# Single edits to a minibinder against a DUF1934 domain-containing protein

The target is a DUF1934 domain-containing protein from *Mycoplasma tauri*.

Target sequence: MKIIFKSLVKQPNVEDTHVNIEVQANCETFVDDKLNEWKIFTFKESENDIAVRFEISTNKLRIYRDNASLIFELGVKNHNSTIDTSSKTFIPITTLLKSIDFEKNKANYELYIQNKESNSEVLISECFVELEIKK

Starting binder sequence: NEIEEIEKKFKEYFKEKGNEEFIDDVEAIIEALIKKGVSEEKIKKIYDDAKKDGETEEQVLARFIILLLYQ

Modelled complex:
Amino acid sequence: MKIIFKSLVKQPNVEDTHVNIEVQANCETFVDDKLNEWKIFTFKESENDIAVRFEISTNKLRIYRDNASLIFELGVKNHNSTIDTSSKTFIPITTLLKSIDFEKNKANYELYIQNKESNSEVLISECFVELEIKK
Amino acid sequence: NEIEEIEKKFKEYFKEKGNEEFIDDVEAIIEALIKKGVSEEKIKKIYDDAKKDGETEEQVLARFIILLLYQ
């Protein structure tokens, strides 16, 4: 199927980054062992040719890219996300899913660097994503 | 070289703050950026621009992370 991948990335003191591209995607649905429905979109971002796996439910989001595994849970700071630097083990990232729309494949989230020795955090970005299905 | 000077500034900053765990992370992220074809000049420009804006080394590290994710 064809989708329009839309992304808005907001960073402190930097101009917003917009992506709006039409890509060929595969979409699968499944029901997990707790009866939650999931949609799984797989596609390549044509600008950078990176393979993306986007998994969405009513209250959870998972985004897998070649260098990142981003795990989100609505309203919860989640500490299970990582960035793979190929030369080191994974660098941990903290996520916060602020809103999610399962029917429209939309989400708004934040990414943070977490200091393990303290409770301090540094905002990396706020992101808005949407996968619009074309007919 | 310029990358070694930037890494040294990150090391000095994180040692003073007591956040030495980020030193290895900074080195790994910069190496990954170079490996993906980001020029050393671009890395230096990002660092210099951020510092002119009064950003901390943590905030610069955040800029490098975003560049790595969407490179």

Binding has not been measured, and every structure and effect described here is a computational prediction.

## Tyrosine 70 to phenylalanine

When tyrosine 70 to phenylalanine is modeled, the complex is about as stable as with the starting design. In binder helix 4, Tyr70 rests against target Val9 and Arg65, whereas phenylalanine keeps only Val9. The hydroxyl and the arginine contact appear dispensable, and the edit is not kept.

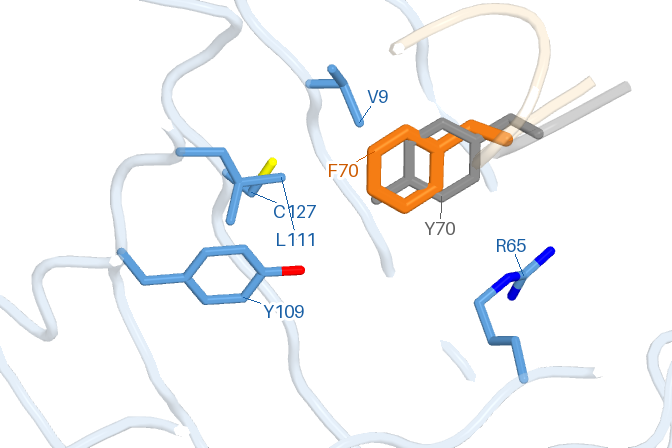
Tyrosine 70 to phenylalanine near target Val9 and Arg65, with the old side chain gray, the new one orange and target residues blue. Here and below, any dashes link polar atoms that lie close in one sampled model; the text follows the consensus of the predictions, so the two can differ.

## Leucine 69 to valine

With leucine 69 to valine, the binder is expected to bind about as tightly. The shorter side chain in helix 4 trades target Ile83 for Ala68. The hydrogen bond to target Arg65 comes from the binder's backbone and survives, which may explain the tolerance. Leucine stays.

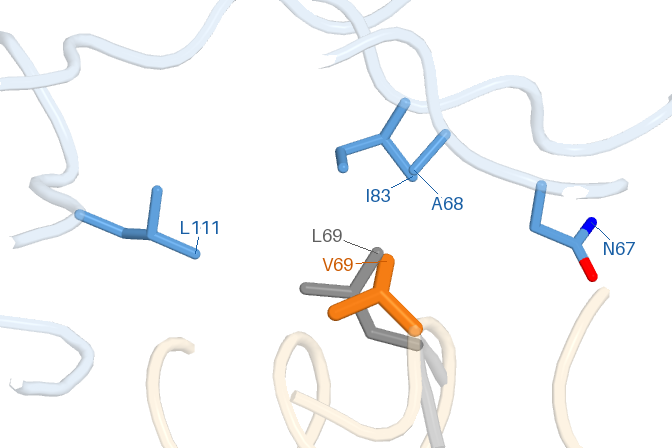
Leucine 69 to valine, with target Ala68 and Ile83.

## Alanine 28 to glycine

Alanine 28 to glycine is predicted to be a non-event for binding. The alanine methyl in helix 2 lies against target Thr85, while glycine only grazes Thr85, Ser86 and Ser87. The methyl seems to contribute little, and the starting design remains the best so far.

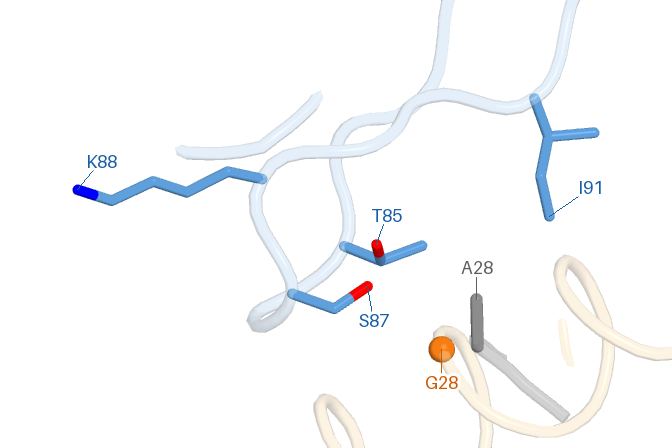
Alanine 28 to glycine, with target Thr85 and Ser87.

## Glutamate 58 to isoleucine

Modeling glutamate 58 to isoleucine leaves the complex essentially unaffected. Glu58, in helix 4, leans on target Val122, and isoleucine touches both Val122 and Asn115. This loop contact apparently accepts either a charged or a nonpolar partner. The edit is set aside.

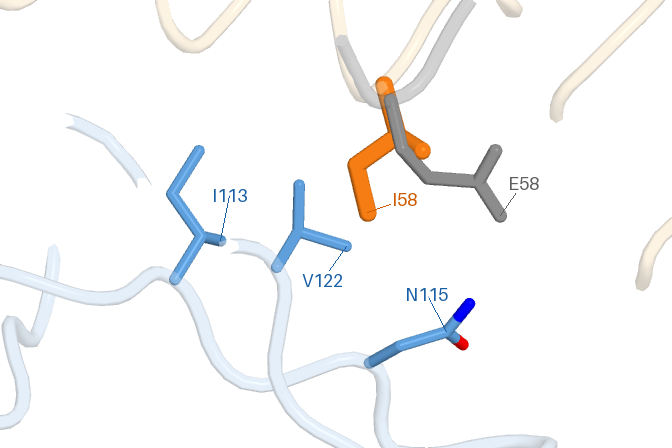
Glutamate 58 to isoleucine, with target Asn115 and Val122.

## Glutamate 55 to tyrosine

With glutamate 55 to tyrosine, the binder is expected to bind less tightly. Glu55 sits in a binder loop and hydrogen-bonds to target Asn13. Tyrosine merely lies against that residue, probably a poor exchange for a carboxylate paired with an amide. Glutamate is retained.

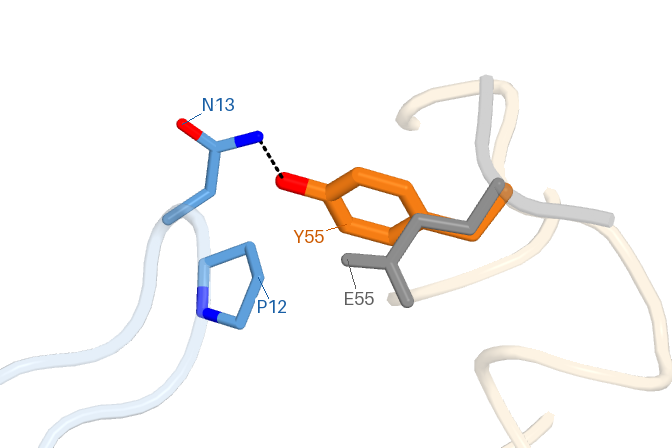
Glutamate 55 to tyrosine, with target Pro12 and Asn13.

## Phenylalanine 22 to arginine

Phenylalanine 22 to arginine is a predicted gain for binding. From helix 2, the phenyl ring contacts target Ile113, Gln114 and Asn115. Arginine instead hydrogen-bonds to the backbone of Gln114, suggesting that this loop is better served by a long donor than by a ring. Binder Lys36 also gains a hydrogen bond to target Asn67, while binder Asn19 loses its bond to Asn115. This mutant becomes the best design so far.

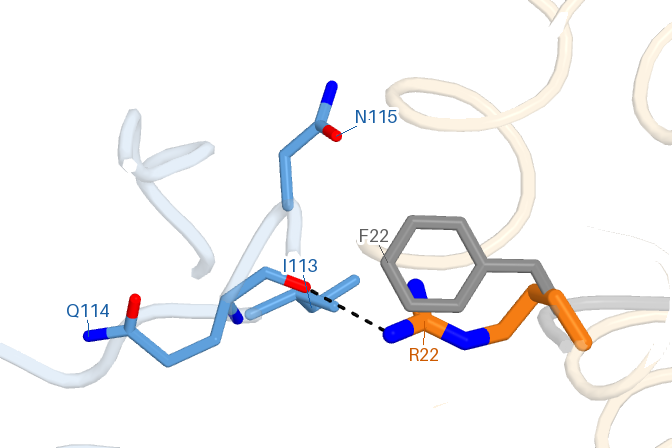
Phenylalanine 22 to arginine, with target Ile113, Gln114 and Asn115.

## Arginine 63 to isoleucine

When arginine 63 to isoleucine is modeled, the complex is strongly destabilized relative to the Arg22 design. Arg63 only skims the target loop from Gln11 to Val14, and isoleucine makes firmer contact with Val14. However, binder Leu61 and Ile65 both lose target Ile113, and the Lys36 bond to target Asn67 disappears. The branched side chain may disturb how helix 4 is seated, although the local contacts do not explain so large a loss. Arginine stays.

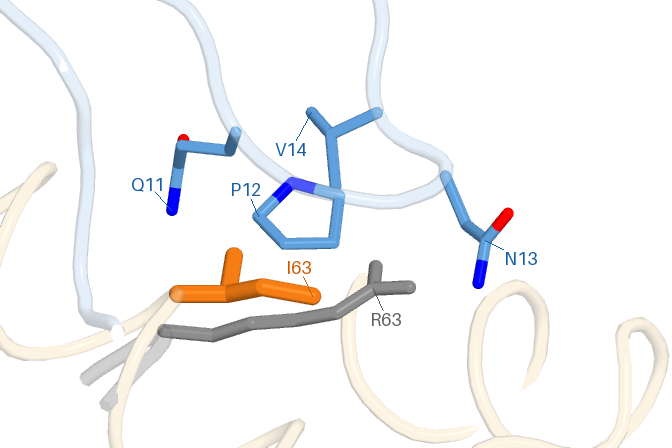
Arginine 63 to isoleucine, with the target loop from Gln11 to Val14.

## Glutamate 55 to leucine

With glutamate 55 to leucine, weaker binding is expected. Leucine cannot form the loop's hydrogen bond to target Asn13 and hardly reaches it. New bonds from binder Arg63 to the target Pro12 backbone and from binder Tyr70 to target Tyr109 do not compensate. As with tyrosine, the missing bond to Asn13 is the likely cause, and the edit is dropped.

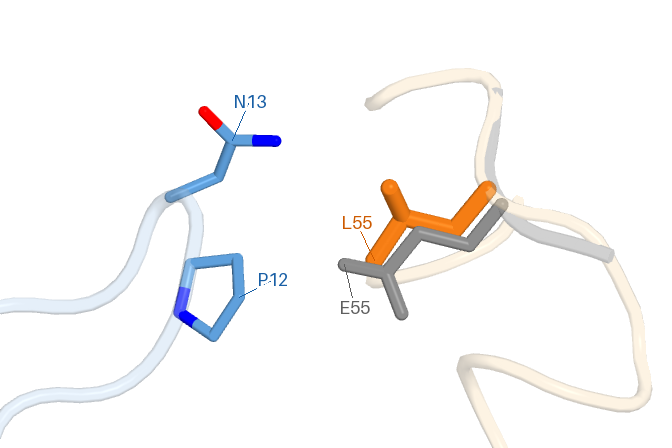
Glutamate 55 to leucine, with target Pro12 and Asn13.

## Isoleucine 66 to histidine

The prediction makes isoleucine 66 to histidine a gain for binding. In helix 4, isoleucine contacts target Val9, Gln11, Ile124 and Ser125. Histidine stays against Val9 and Gln11 and adds a hydrogen bond to Gln11, so a ring with polar nitrogens seems to suit this partly polar site. Binder Leu68 also regains a backbone hydrogen bond to target Asn67, as Lys36 loses its own. His66 joins Arg22 in the best design so far.

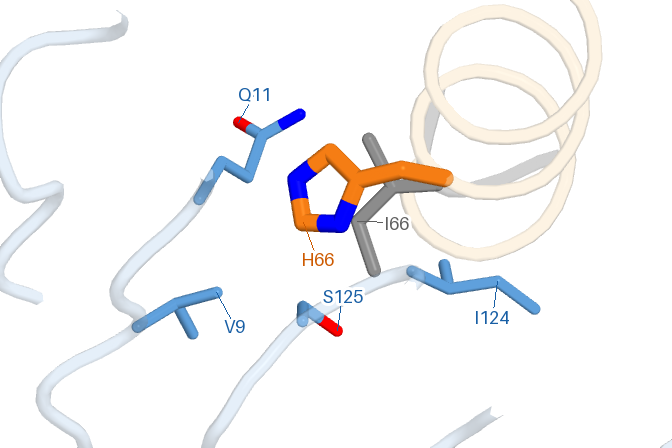
Isoleucine 66 to histidine, with target Val9, Gln11, Ile124 and Ser125.

## Leucine 68 to isoleucine

Once leucine 68 to isoleucine is modeled, the stability of the complex is little changed. The backbone of Leu68, in helix 4, hydrogen-bonds to target Asn67, whereas isoleucine only brushes Asn67 and Ile83. That bond does not appear essential, but the edit offers no advantage and is not kept.

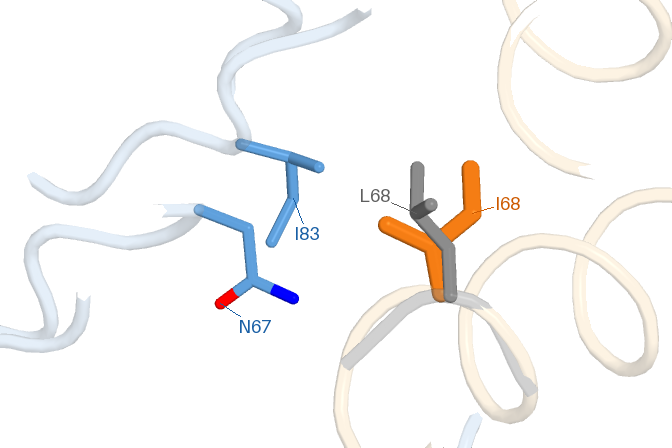
Leucine 68 to isoleucine, with target Asn67 and Ile83.

## Asparagine 19 to histidine

With asparagine 19 to histidine, binding is expected to be about as tight. Asn19, in a binder loop, now scarcely touches target Lys116. Histidine reaches target Glu117 and hydrogen-bonds to it, but a bond at the rim may be worth little when water competes for both partners. Asparagine stays.

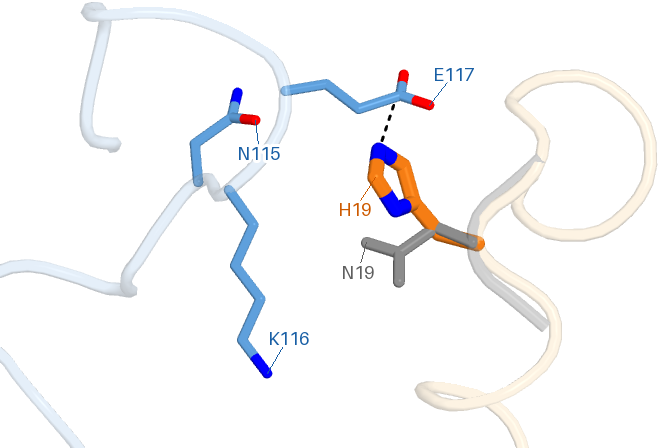
Asparagine 19 to histidine, with target Lys116 and Glu117.

## Alanine 28 to arginine

Alanine 28 to arginine is computed to be a gain for binding. Arginine keeps the helix 2 contact with target Thr85 and extends to Thr89, although binder Ile65 loses target Ile83 and binder His66 loses target Val9. Since glycine made little difference here, the benefit plausibly comes from reaching surface that neither small residue covers. The best design so far now carries Arg22, Arg28 and His66.

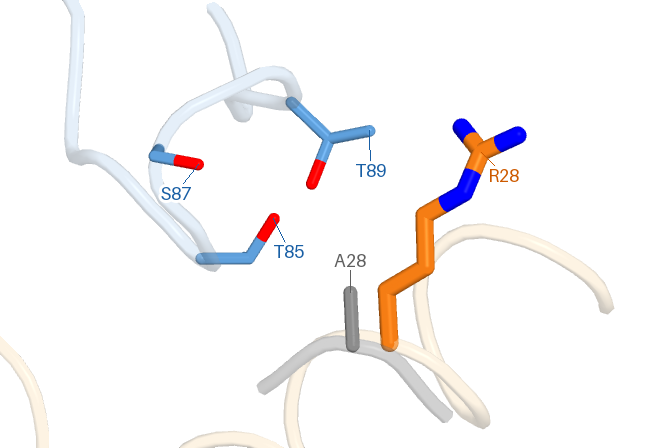
Alanine 28 to arginine, with target Thr85, Ser87 and Thr89.

## Glutamate 21 to lysine

When glutamate 21 to lysine is modeled, the complex is largely unaffected. Glu21, in helix 2, forms a salt bridge with target Lys116, and lysine finds no lasting partner on the target. Tolerance of a charge reversal suggests that this ion pair adds little. The edit is not carried forward.

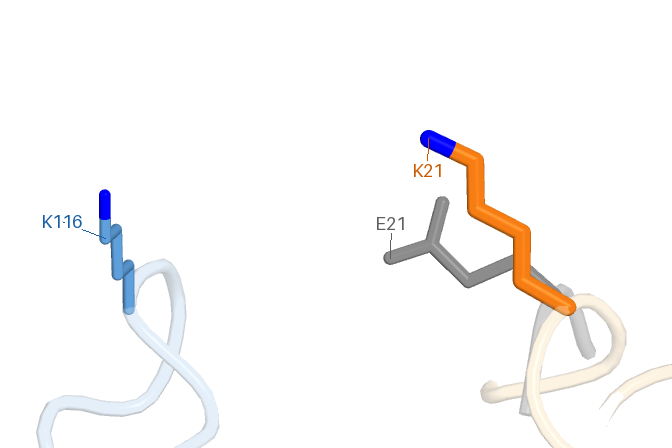
Glutamate 21 to lysine, with target Lys116.

## Aspartate 25 to phenylalanine

With aspartate 25 to phenylalanine, the binder is expected to hold the target less tightly. Asp25, in helix 2, sits against target Ile91, but the ring contacts Pro92 instead. It may be too bulky for the place aspartate occupies, despite being the more hydrophobic partner for isoleucine. Aspartate stays.

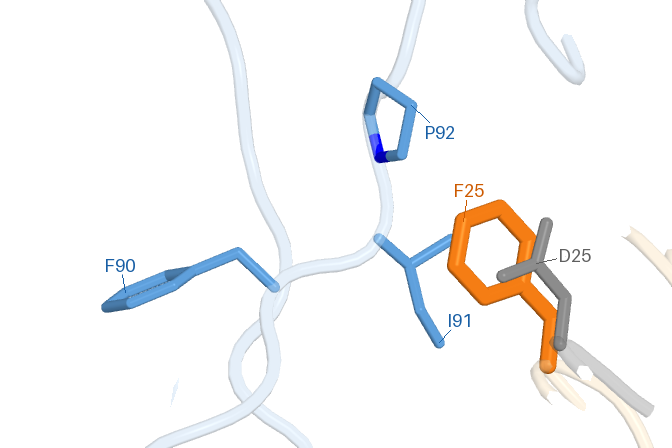
Aspartate 25 to phenylalanine, with target Phe90, Ile91 and Pro92.

## Glutamate 21 to aspartate

Glutamate 21 to aspartate is predicted to make little difference to binding. The shorter acid keeps its charge but loses the salt bridge to target Lys116 and any persistent target contact. This agrees with the lysine mutant in suggesting that the bridge is optional. Glutamate remains.

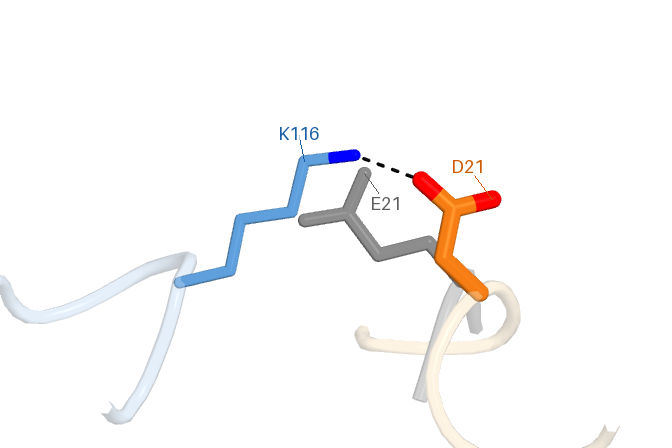
Glutamate 21 to aspartate, with target Lys116.

## Lysine 36 to arginine

Modeling lysine 36 to arginine leaves the complex about as stable. Lys36, in helix 2, is only marginally in contact with target Asn67. Arginine settles against Asn67 and forms a salt bridge with target Asp66, yet the cost of desolvating these charges may cancel the benefit. The edit is not adopted.

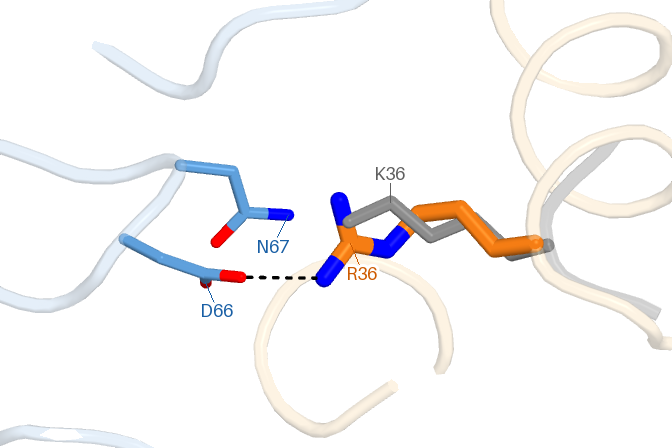
Lysine 36 to arginine, with target Asp66 and Asn67.

## Isoleucine 65 to valine

With isoleucine 65 to valine, the binder is expected to bind much as before. Both side chains meet target Ile113 and Ile124 from helix 4, so the smaller one seems sufficient for this hydrophobic patch. Binder Glu58 gains a hydrogen bond to target Asn115 without evident benefit. Isoleucine stays.

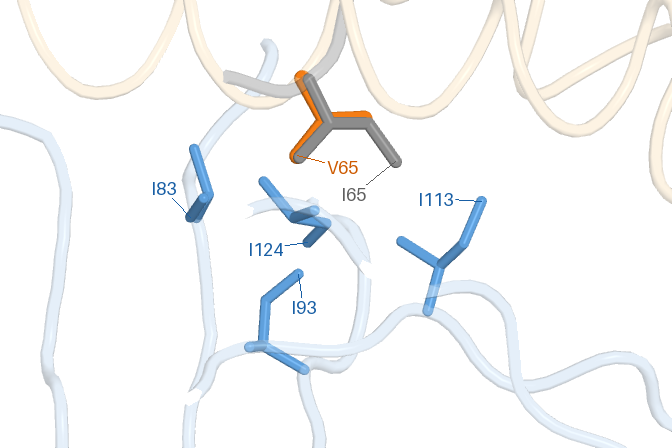
Isoleucine 65 to valine, with target Ile113 and Ile124.

## Aspartate 53 to arginine

Aspartate 53 to arginine is a predicted loss for binding. Asp53, in helix 3, lies against target Asn13, while arginine only grazes Asn13 and Val14. Binder Glu55 also loses its hydrogen bond to Asn13, and binder Ile65 loses target Ile113. As in the position 55 mutants, a disrupted hold on Asn13 is a plausible cause. The edit is discarded.

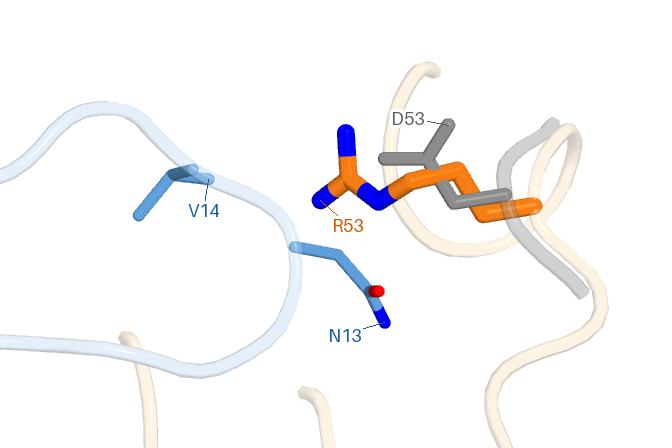
Aspartate 53 to arginine, with target Asn13 and Val14.

## Isoleucine 29 to histidine

When isoleucine 29 to histidine is modeled, the complex is greatly destabilized. Both side chains contact target Ile91 from helix 2, but with histidine, binder Asp25 loses Ile91, Arg28 loses target Thr85, and Leu68 loses its backbone bond to target Asn67. A flat, polar ring probably fits this aliphatic contact poorly and unsettles its neighbors. Isoleucine is retained.

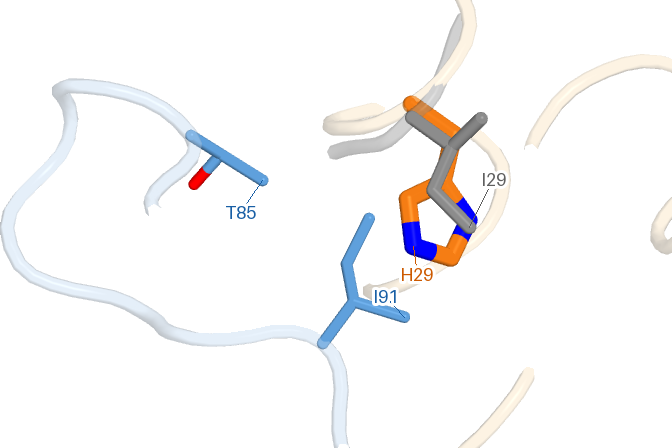
Isoleucine 29 to histidine, with target Thr85 and Ile91.

## The final design

The best design overall combines phenylalanine 22 to arginine, isoleucine 66 to histidine and alanine 28 to arginine. It is predicted to bind far better than the starting design, and its interface is modeled with confidence.

Final binder sequence: NEIEEIEKKFKEYFKEKGNEERIDDVERIIEALIKKGVSEEKIKKIYDDAKKDGETEEQVLARFIHLLLYQ

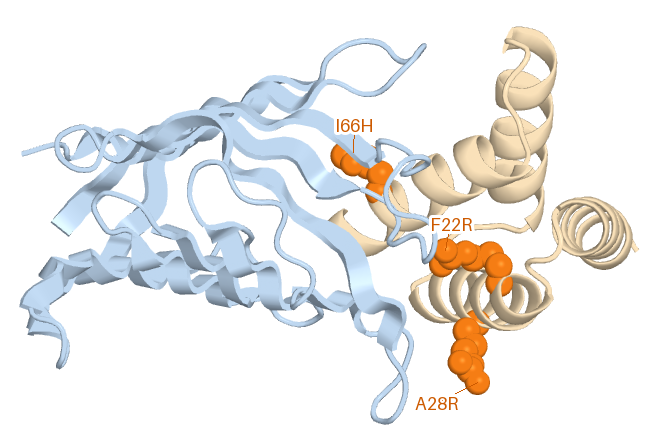
The final complex, with the target pale blue, the binder pale orange and the side chains that differ from the start as orange spheres.

## What the predictions favor against this target

The predictions favor a nonpolar center supplied by binder helices 2 and 4. Binder Ile29 meets target Ile91, Leu61, Ala62 and Ile65 cover the patch formed by target Ile113 and Ile124, and Leu68 and Leu69 meet target Ile83. Aliphatic side chains suit these sites, with valine tolerated at binder positions 65 and 69.

Around that center, the favored side chains are polar and reach specific partners: arginine at 22 for the target Gln114 backbone, arginine at 28 for target Thr85 and Thr89, histidine at 66 for target Gln11, and Asp53 and Glu55 for target Asn13. Salt bridges to target Lys116 or Asp66, and a hydrogen bond to target Glu117, make little predicted difference.

The edits most to be avoided are histidine at binder position 29 and isoleucine in place of Arg63, even though that arginine makes little direct contact. The predictions also disfavor phenylalanine at 25, arginine at 53, and tyrosine or leucine at 55.